The target is a type III effector protein from Ralstonia solanacearum.

Target sequence: MNSLQVGPEAKVPQPQELIGEERAKDLDVRFGSLQPVRTKDGDGIHAWERDEDGRPLVHPSRLVLQDTGGEPPDWTDPDVKKAFDVDALKKNEKRYIWAVSLLGRVFVGEEVPVESSPDSEKQHYQGHPLLVGGGNARICGEFQFDAPSGKLKVVNKSGRYSRYEDRNEAHLLEVGEIVRQAVAPLGLEVETEYLAGKTPEALVLPSLDPSRQTGPAD

Starting minibinder sequence: MDDDEKLEKFLRSAGLSREEIKFLIKILKEAINEIEMDMNQFLQEMQELMKKSKDGEDQKIAELFYILMMVIFFEMVDFLEKIIHQLRKLLREQ

The predicted pose of the binder on its target:
């Protein structure tokens, strides 16, 4: 082996190998493995999730729920409300999503509807990739509000980050506890709903049918 | 004296008020958030670059740059977390 040979996939360390073995193992157990946005042609980051230069967008109004010390957010702060407006969620006026980052932090933001082109057949959204700048993520999902029970629901619904085989209910329960602590000052109860989403065979090799994009986006 | 002890001694000697400590914790937490986002974007860009590079020299340079920058990002986050830890310790003692 010498300077005449380089194989890109053979030598590149994964990000989790660079954060330290003990930390990476702990985060994998708690939140699932760090996985890329689905990278199949057209499955990953949508055109409307990119800027004019083709770079993935970053969500401009993010809230981080878990930090060192575990203090809940200041819910009177307008910047917190911009990232997670619980009243708007309760009224079904806005949609909110969450993503667990490489470092195990829970990022929250609005899932923003995008004005459709005249030829679009369905509503497009800016979703989970924006919470991590188009990068890798652990378990992700969305918030729902169950009006009959009055509870905030934490659901692992994300087509681009939560359909990996290593995801399980324990990962969602970890996020649920973080959310419970964060919203406790609001007097909200939290429940989790784990969707044992089957990864379509498309995760394996949807390119065997190149005539169609498999399409469920976040 | 190890680096943690040096940092603790420095912060104690600075004579920070409760309000100054709270402000520093706030801005350091915001800095960590931005560093992690920059790291995530960098990772995505490097993965795209390494997929496109078939030239052995370009690939070697990209791998070195990737490793260097990721180490720098993690060291920055680790250091800021240590500062926040020490600041919270001081805040509890006041």
């Amino acid at each position: 082996m010498n300077s005449l040979q380089v194989g890109p996939e053979a030598k590149v360390p994964q990000p989790q190998e660079l954060i330290g073995e003990e930390r990476a193992k702990d985060l994998d157990v708690r939140f699932g493995s760090l996985q890329p946005v689905r990278t199949k042609d057209g499955d990953g980051i949508h055109a409307w999730e990119r800027d004019e230069d083709g770079r993935p967008l970053v969500h401009p109004s993010r809230l981080v729920l878990q930090d060192t010390g575990g203090e809940p957010p200041d819910w009177t702060d307008p910047d917190v409300k911009k990232a997670f407006d619980v009243d708007a969620l309760k009224k079904n006026e806005k949609r909110y999503i969450w993503a667990v980052s490489l470092l195990g932090r829970v990022f929250v933001g609005e899932e923003v509807p995008v004005e459709s082109s005249p030829d679009s057949e369905k509503q497009h959204y800016q979703g989970h990739p924006l919470l991590v700048g188009g990068g890798n993520a652990r378990i992700c999902g969305e918030f729902q509000f169950d009006a009959p029970s009055g509870k905030l629901k934490v659901v692992n619904k994300s087509g681009r980050y939560s359909r990996y085989e290593d995801r399980n209910e324990a990962h969602l329960l970890e996020v649920g506890e973080i959310v419970r602590q964060a919203v406790a000052p609001l007097g909200l109860e939290v429940e989790t709903e784990y969707l044992a989403g089957k990864t379509p065979e498309a995760l394996v090799l949807p390119s065997l049918d190149p005539s169609r994009q498999t399409g469920p986006a976040d | 004296m190890d680096d943690d002890e040096k940092l603790e001694k420095f912060l104690r000697s600075a004579g920070l008020s409760r309000e100054e400590i709270k402000f520093l914790i706030k801005i350091l937490k915001e800095a960590i958030n931005e560093i992690e986002m920059d790291m995530n974007q960098f990772l995505q860009e490097m993965q795209e670059l390494m997929k496109k590079s078939k030239d052995g020299e370009d690939q070697k340079i990209a791998e070195l740059f990737y490793i260097l920058m990721m180490v720098i990002f993690f060291e920055m986050v680790d250091f800021l977390e240590k500062i926040i830890h020490q600041l919270r310790k001081l805040l509890r003692e006041q």

All structures and outcomes here are computed, and none has been checked by experiment.

## Mutant 1

What do the binder replacements Glu34Phe/Leu43Thr do to the starting design?

Result: The pair is computed to be unfavorable, so the starting design remains the incumbent, the best so far. Phe34 forfeits a salt bridge to target Arg62 and finds no steady partner. Thr43 still meets target Pro15, but nearby binder Met39 loses target Leu102 and Leu103. Either replacement could be responsible.

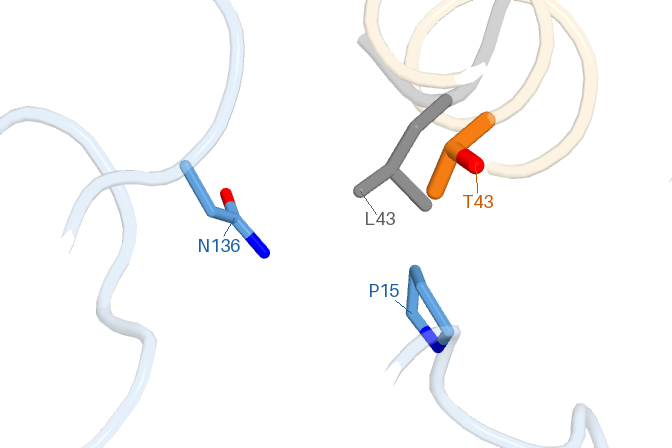
Leu43Thr, with the old side chain in gray, the new one in orange, and target Pro15 and Asn136 in blue. Throughout, dashed lines are the polar contacts of just the one model drawn; the text counts only contacts that most of the models share.

## Mutant 2

How does Met50His/Lys60Gln compare?

Result: It is computed to be neutral, and the incumbent stays. As the pose shifts, binder positions 50, 63 and 66 all leave target Val12, suggesting that this packing is dispensable. Position 60 has no steady contact before or after.

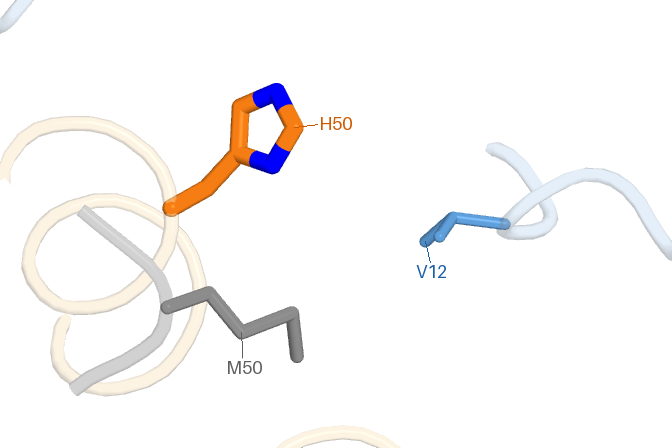
Met50His beside target Val12.

## Mutant 3

What follows from Glu36Gln/Glu81Ile?

Result: The effect is computed to be strongly unfavorable, with no reliable binding arrangement predicted. In the incumbent, Glu36 hydrogen-bonds to target Ser101 and the Leu103 backbone and forms a salt bridge with Arg105, while Glu81 pairs with target Arg23. Removing both negative charges may explain the loss, though their shares cannot be separated.

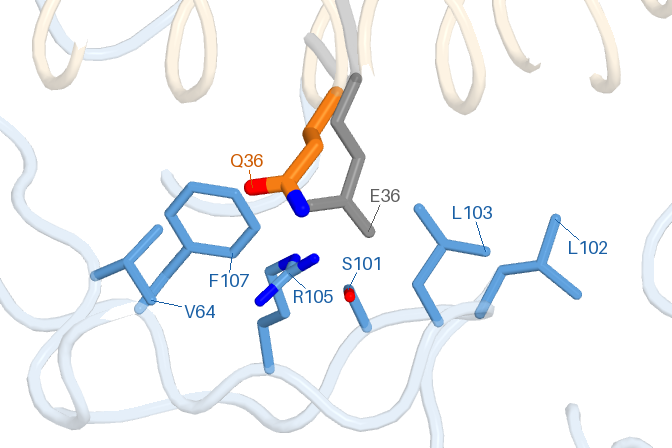
Glu36Gln among target Ser101, Leu103, Arg105 and Phe107.

## Mutant 4

How does the binder fare with Asn33Gln/Ile67Tyr?

Result: This mutant is computed to be highly unfavorable and cannot be placed confidently on the target. Asn33 had hydrogen-bonded to target Arg105, and Ile67 had rested on target Pro13. Both replacements are larger, so either might disturb a close fit.

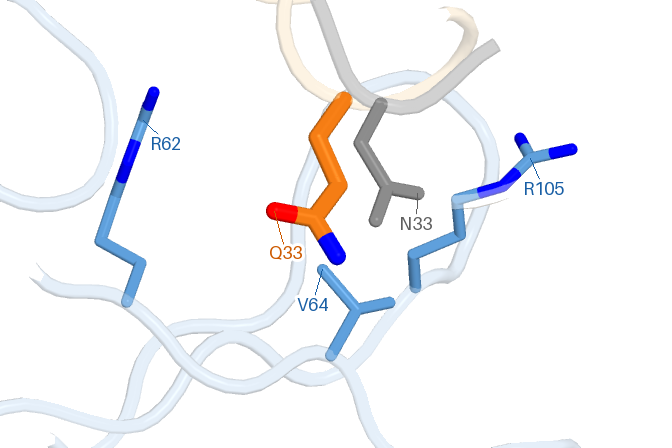
Asn33Gln near target Arg62, Val64 and Arg105.

## Mutant 5

What is the effect of Leu43Arg/Ile67Leu?

Result: It is computed to be very unfavorable, again leaving the placement uncertain. Arginine brings a charge where Leu43 lay against nonpolar target Pro15, and leucine changes the branching of the side chain that met target Pro13. Mutant 4 also removed Ile67, which hints at its importance without isolating it.

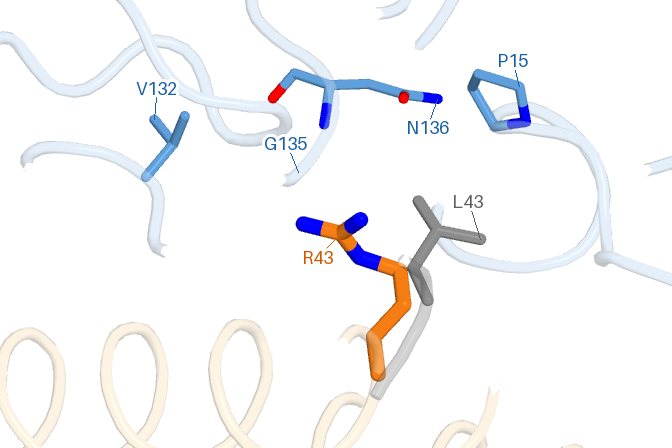
Leu43Arg near target Pro15, Val132 and Asn136.

## Mutant 6

Where does Gln44Tyr/His85Gln leave the design?

Result: The pair is computed to be favorable and becomes the incumbent. Gln44 touched only target Pro56. In a shifted pose, Tyr44 also reaches target Ile45 and Gly134 and hydrogen-bonds to Arg50, as suits a broad ring with a polar tip. Position 85 has no steady contact in either form, so tyrosine is the likelier contributor, though untested alone.

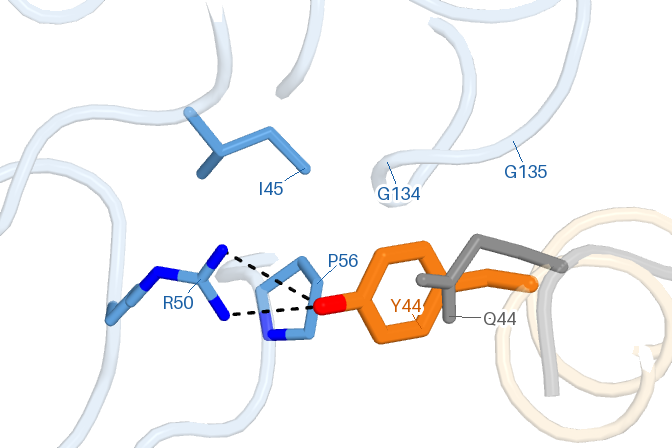
Gln44Tyr among target Ile45, Arg50, Pro56 and Gly134.

## Mutant 7

What does Ile32Glu/Leu49Met do to the new incumbent?

Result: The change is computed to make little difference and is not kept. Glu32 retains isoleucine's packing on target Arg105 and adds a salt bridge and a backbone hydrogen bond, while position 49 stays out of steady contact. The contacts do not explain why these extra bonds bring no gain.

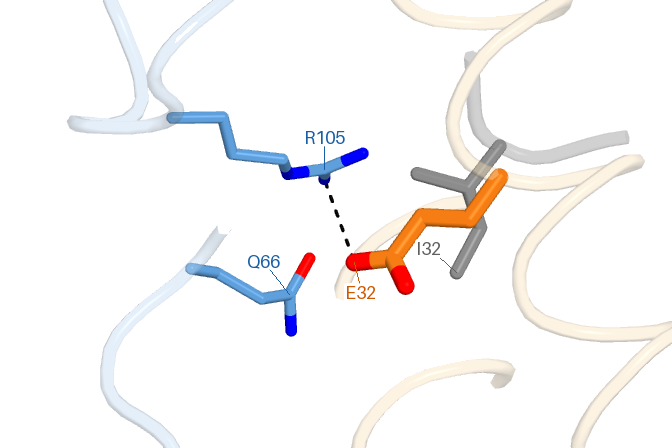
Ile32Glu beside target Gln66 and Arg105.

## Mutant 8

What happens with Tyr44Asn/Arg88Leu?

Result: This combination is computed to be unfavorable. The shorter Asn44 only grazes target Pro56 and Gly134, losing Ile45 and the bond to Arg50. That fits a need for tyrosine's reach, but position 88 also trades a hydrogen bond to target Gln66 for packing on Thr68.

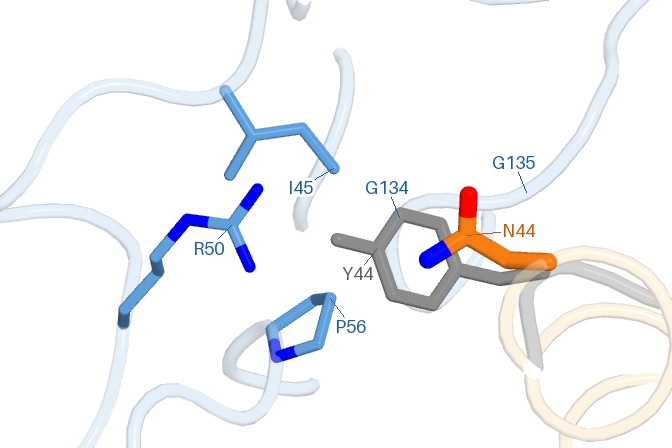
Tyr44Asn among target Ile45, Arg50, Pro56 and Gly134.

## Mutant 9

How does Lys26Met/Met37Gln perform?

Result: Its effect is computed to be unfavorable. Met37 lay across target Val58, Arg62, Phe107 and Val132, whereas polar Gln37 keeps only Val58 and Arg62. This largely hydrophobic patch probably prefers a nonpolar partner, although Met26 also gives up a salt bridge to target Asp77.

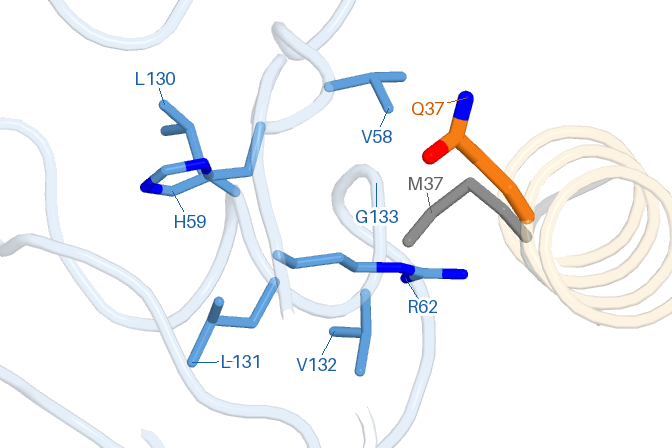
Met37Gln near target Val58, Arg62 and Val132.

## Mutant 10

What comes of Lys29Leu/Gln59Asn?

Result: The pair is computed to be essentially neutral, and the incumbent stands. Leu29 leans on target Gln66 as lysine did, and Asn59 sheds only faint contact with target Leu208, Asp209 and Pro210.

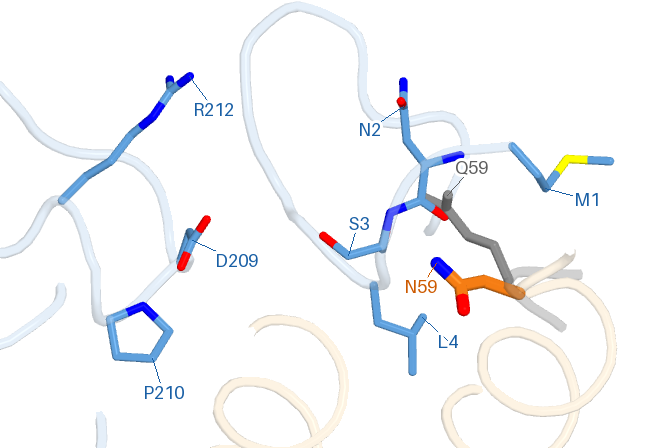
Gln59Asn near target Asp209 and Pro210.

## Mutant 11

How does Met37Phe/Gln41Arg affect the design?

Result: This mutant is computed to be favorable, and both replacements are carried forward. Phe37 keeps methionine's partners and adds target Leu131 and Gly133, plausibly because its ring covers more of the hydrophobic patch. Position 41 exchanges packing on target Val58 and Gly133 for a hydrogen bond to the Pro56 backbone. Either or both may help.

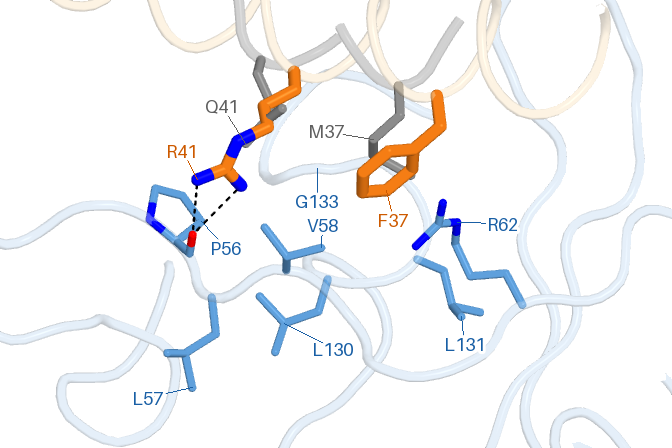
Met37Phe/Gln41Arg near target Pro56, Val58, Leu131 and Gly133.

## Mutant 12

What does Asn33Tyr/Glu63Leu bring?

Result: The outcome is computed to be unfavorable. Tyr33 adds packing on target Arg105 to the existing Val64 contact, and Leu63 still meets target Val12. However, binder Met39 loses target Leu102 and Leu103, and binder Leu43 loses Asn136. Extra bulk at 33 may be awkward, as in mutant 4, but neither mutant isolates it.

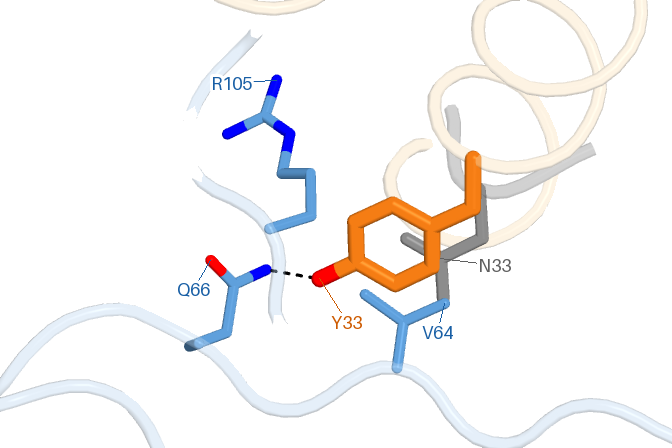
Asn33Tyr beside target Val64, Gln66 and Arg105.

## Mutant 13

How does Phe74Leu/Glu81Gln measure up?

Result: It is computed to be favorable and takes over as the incumbent. Leu74 keeps target Leu18, Ile19 and Leu103 but leaves Leu102. Gln81 gives up the salt bridge that Glu81 was by now making with target Arg105. These losses do not explain the gain. They do show that the charge at 81 is dispensable here, casting more suspicion on Glu36Gln in mutant 3.

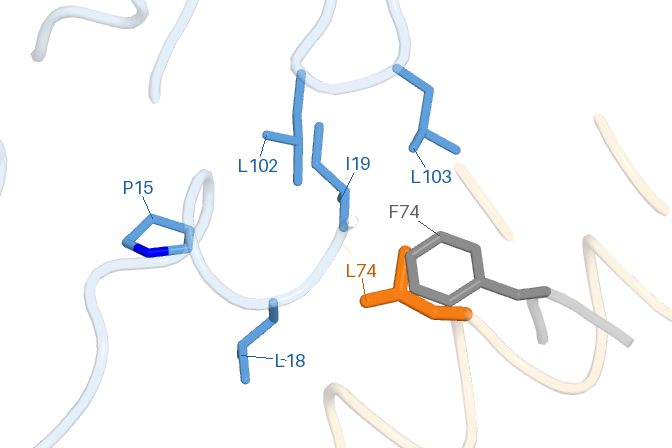
Phe74Leu among target Leu18, Ile19, Leu102 and Leu103.

## Mutant 14

What is the outcome of Met39Tyr/Gln59Met?

Result: The pair is computed to be sharply unfavorable. Tyr39 loses methionine's contact with target Leu103, and as the pose shifts, binder Phe37 leaves target Phe107 and binder Leu74 leaves Leu103. Position 59 has no steady contact either way, so a poor fit of the rigid ring at 39 is the more plausible cause.

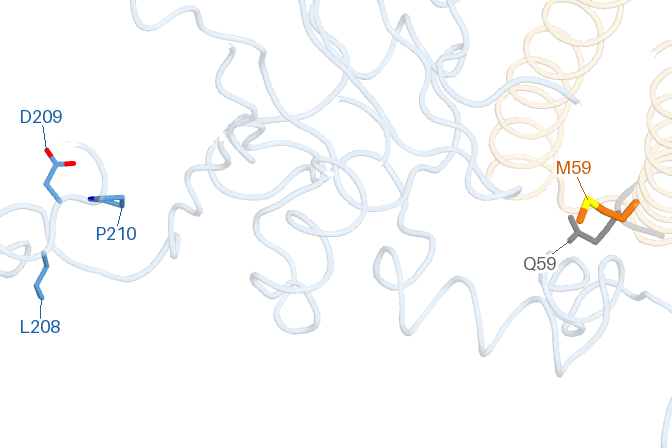
Gln59Met near target Leu208, Asp209 and Pro210.

## Mutant 15

What results from Ile32Thr/Phe37Ser?

Result: These replacements are computed to be strongly unfavorable. Small, polar Ser37 hydrogen-bonds to target Arg62 but abandons all of phenylalanine's packing. Position 32 merely brushes target Arg105 before and after, so the uncovered hydrophobic patch is the likely reason.

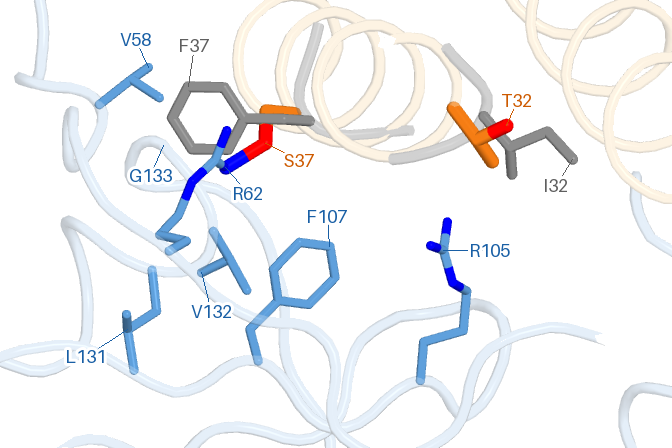
Ile32Thr/Phe37Ser near target Val58, Arg62, Arg105, Phe107 and Val132.

## What the target wants

The best design is mutant 13, carrying Met37Phe/Gln41Arg/Gln44Tyr/Phe74Leu/Glu81Gln/His85Gln. It is computed to be far more favorable than the start, with a confidently predicted interface.

Final sequence: MDDDEKLEKFLRSAGLSREEIKFLIKILKEAINEIEFDMNRFLYEMQELMKKSKDGEDQKIAELFYILMMVIFLEMVDFLQKIIQQLRKLLREQ

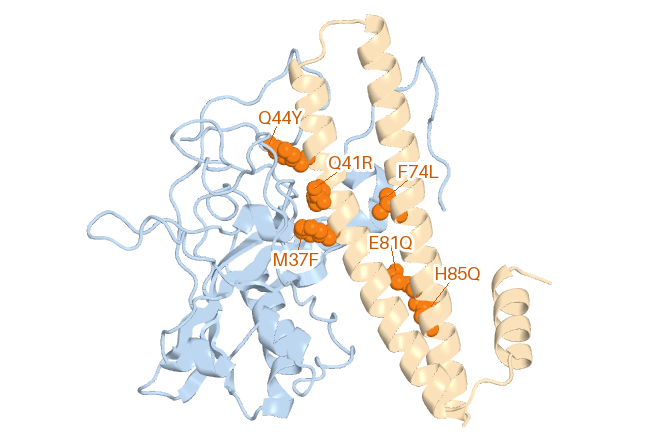
The final complex, with the target in pale blue, the binder in pale orange, and side chains that differ from the start as orange spheres.

The predictions favor an interface carried by the binder's second and third helices. In the second, they favor a large hydrophobic residue at 37, with phenylalanine covering the target patch around Val58, Phe107 and Val132. They also favor tyrosine at 44, lying on target Ile45 and Pro56 and bonding to Arg50, and an acid at 36, facing target Ser101 and Arg105. Nonpolar Met39 and Leu43 meet target Leu103 and Pro15. In the third helix, Ile67 suits target Pro13, while Leu74 suffices for target Leu18, Ile19 and Leu103.

Because every replacement came paired, these preferences are inferences. The predictions argue against polar residues at 37 or 43, a short side chain at 44, added bulk at 33 or 39, neutralizing Glu36 and replacing Ile67. Extra salt bridges offer no assured gain.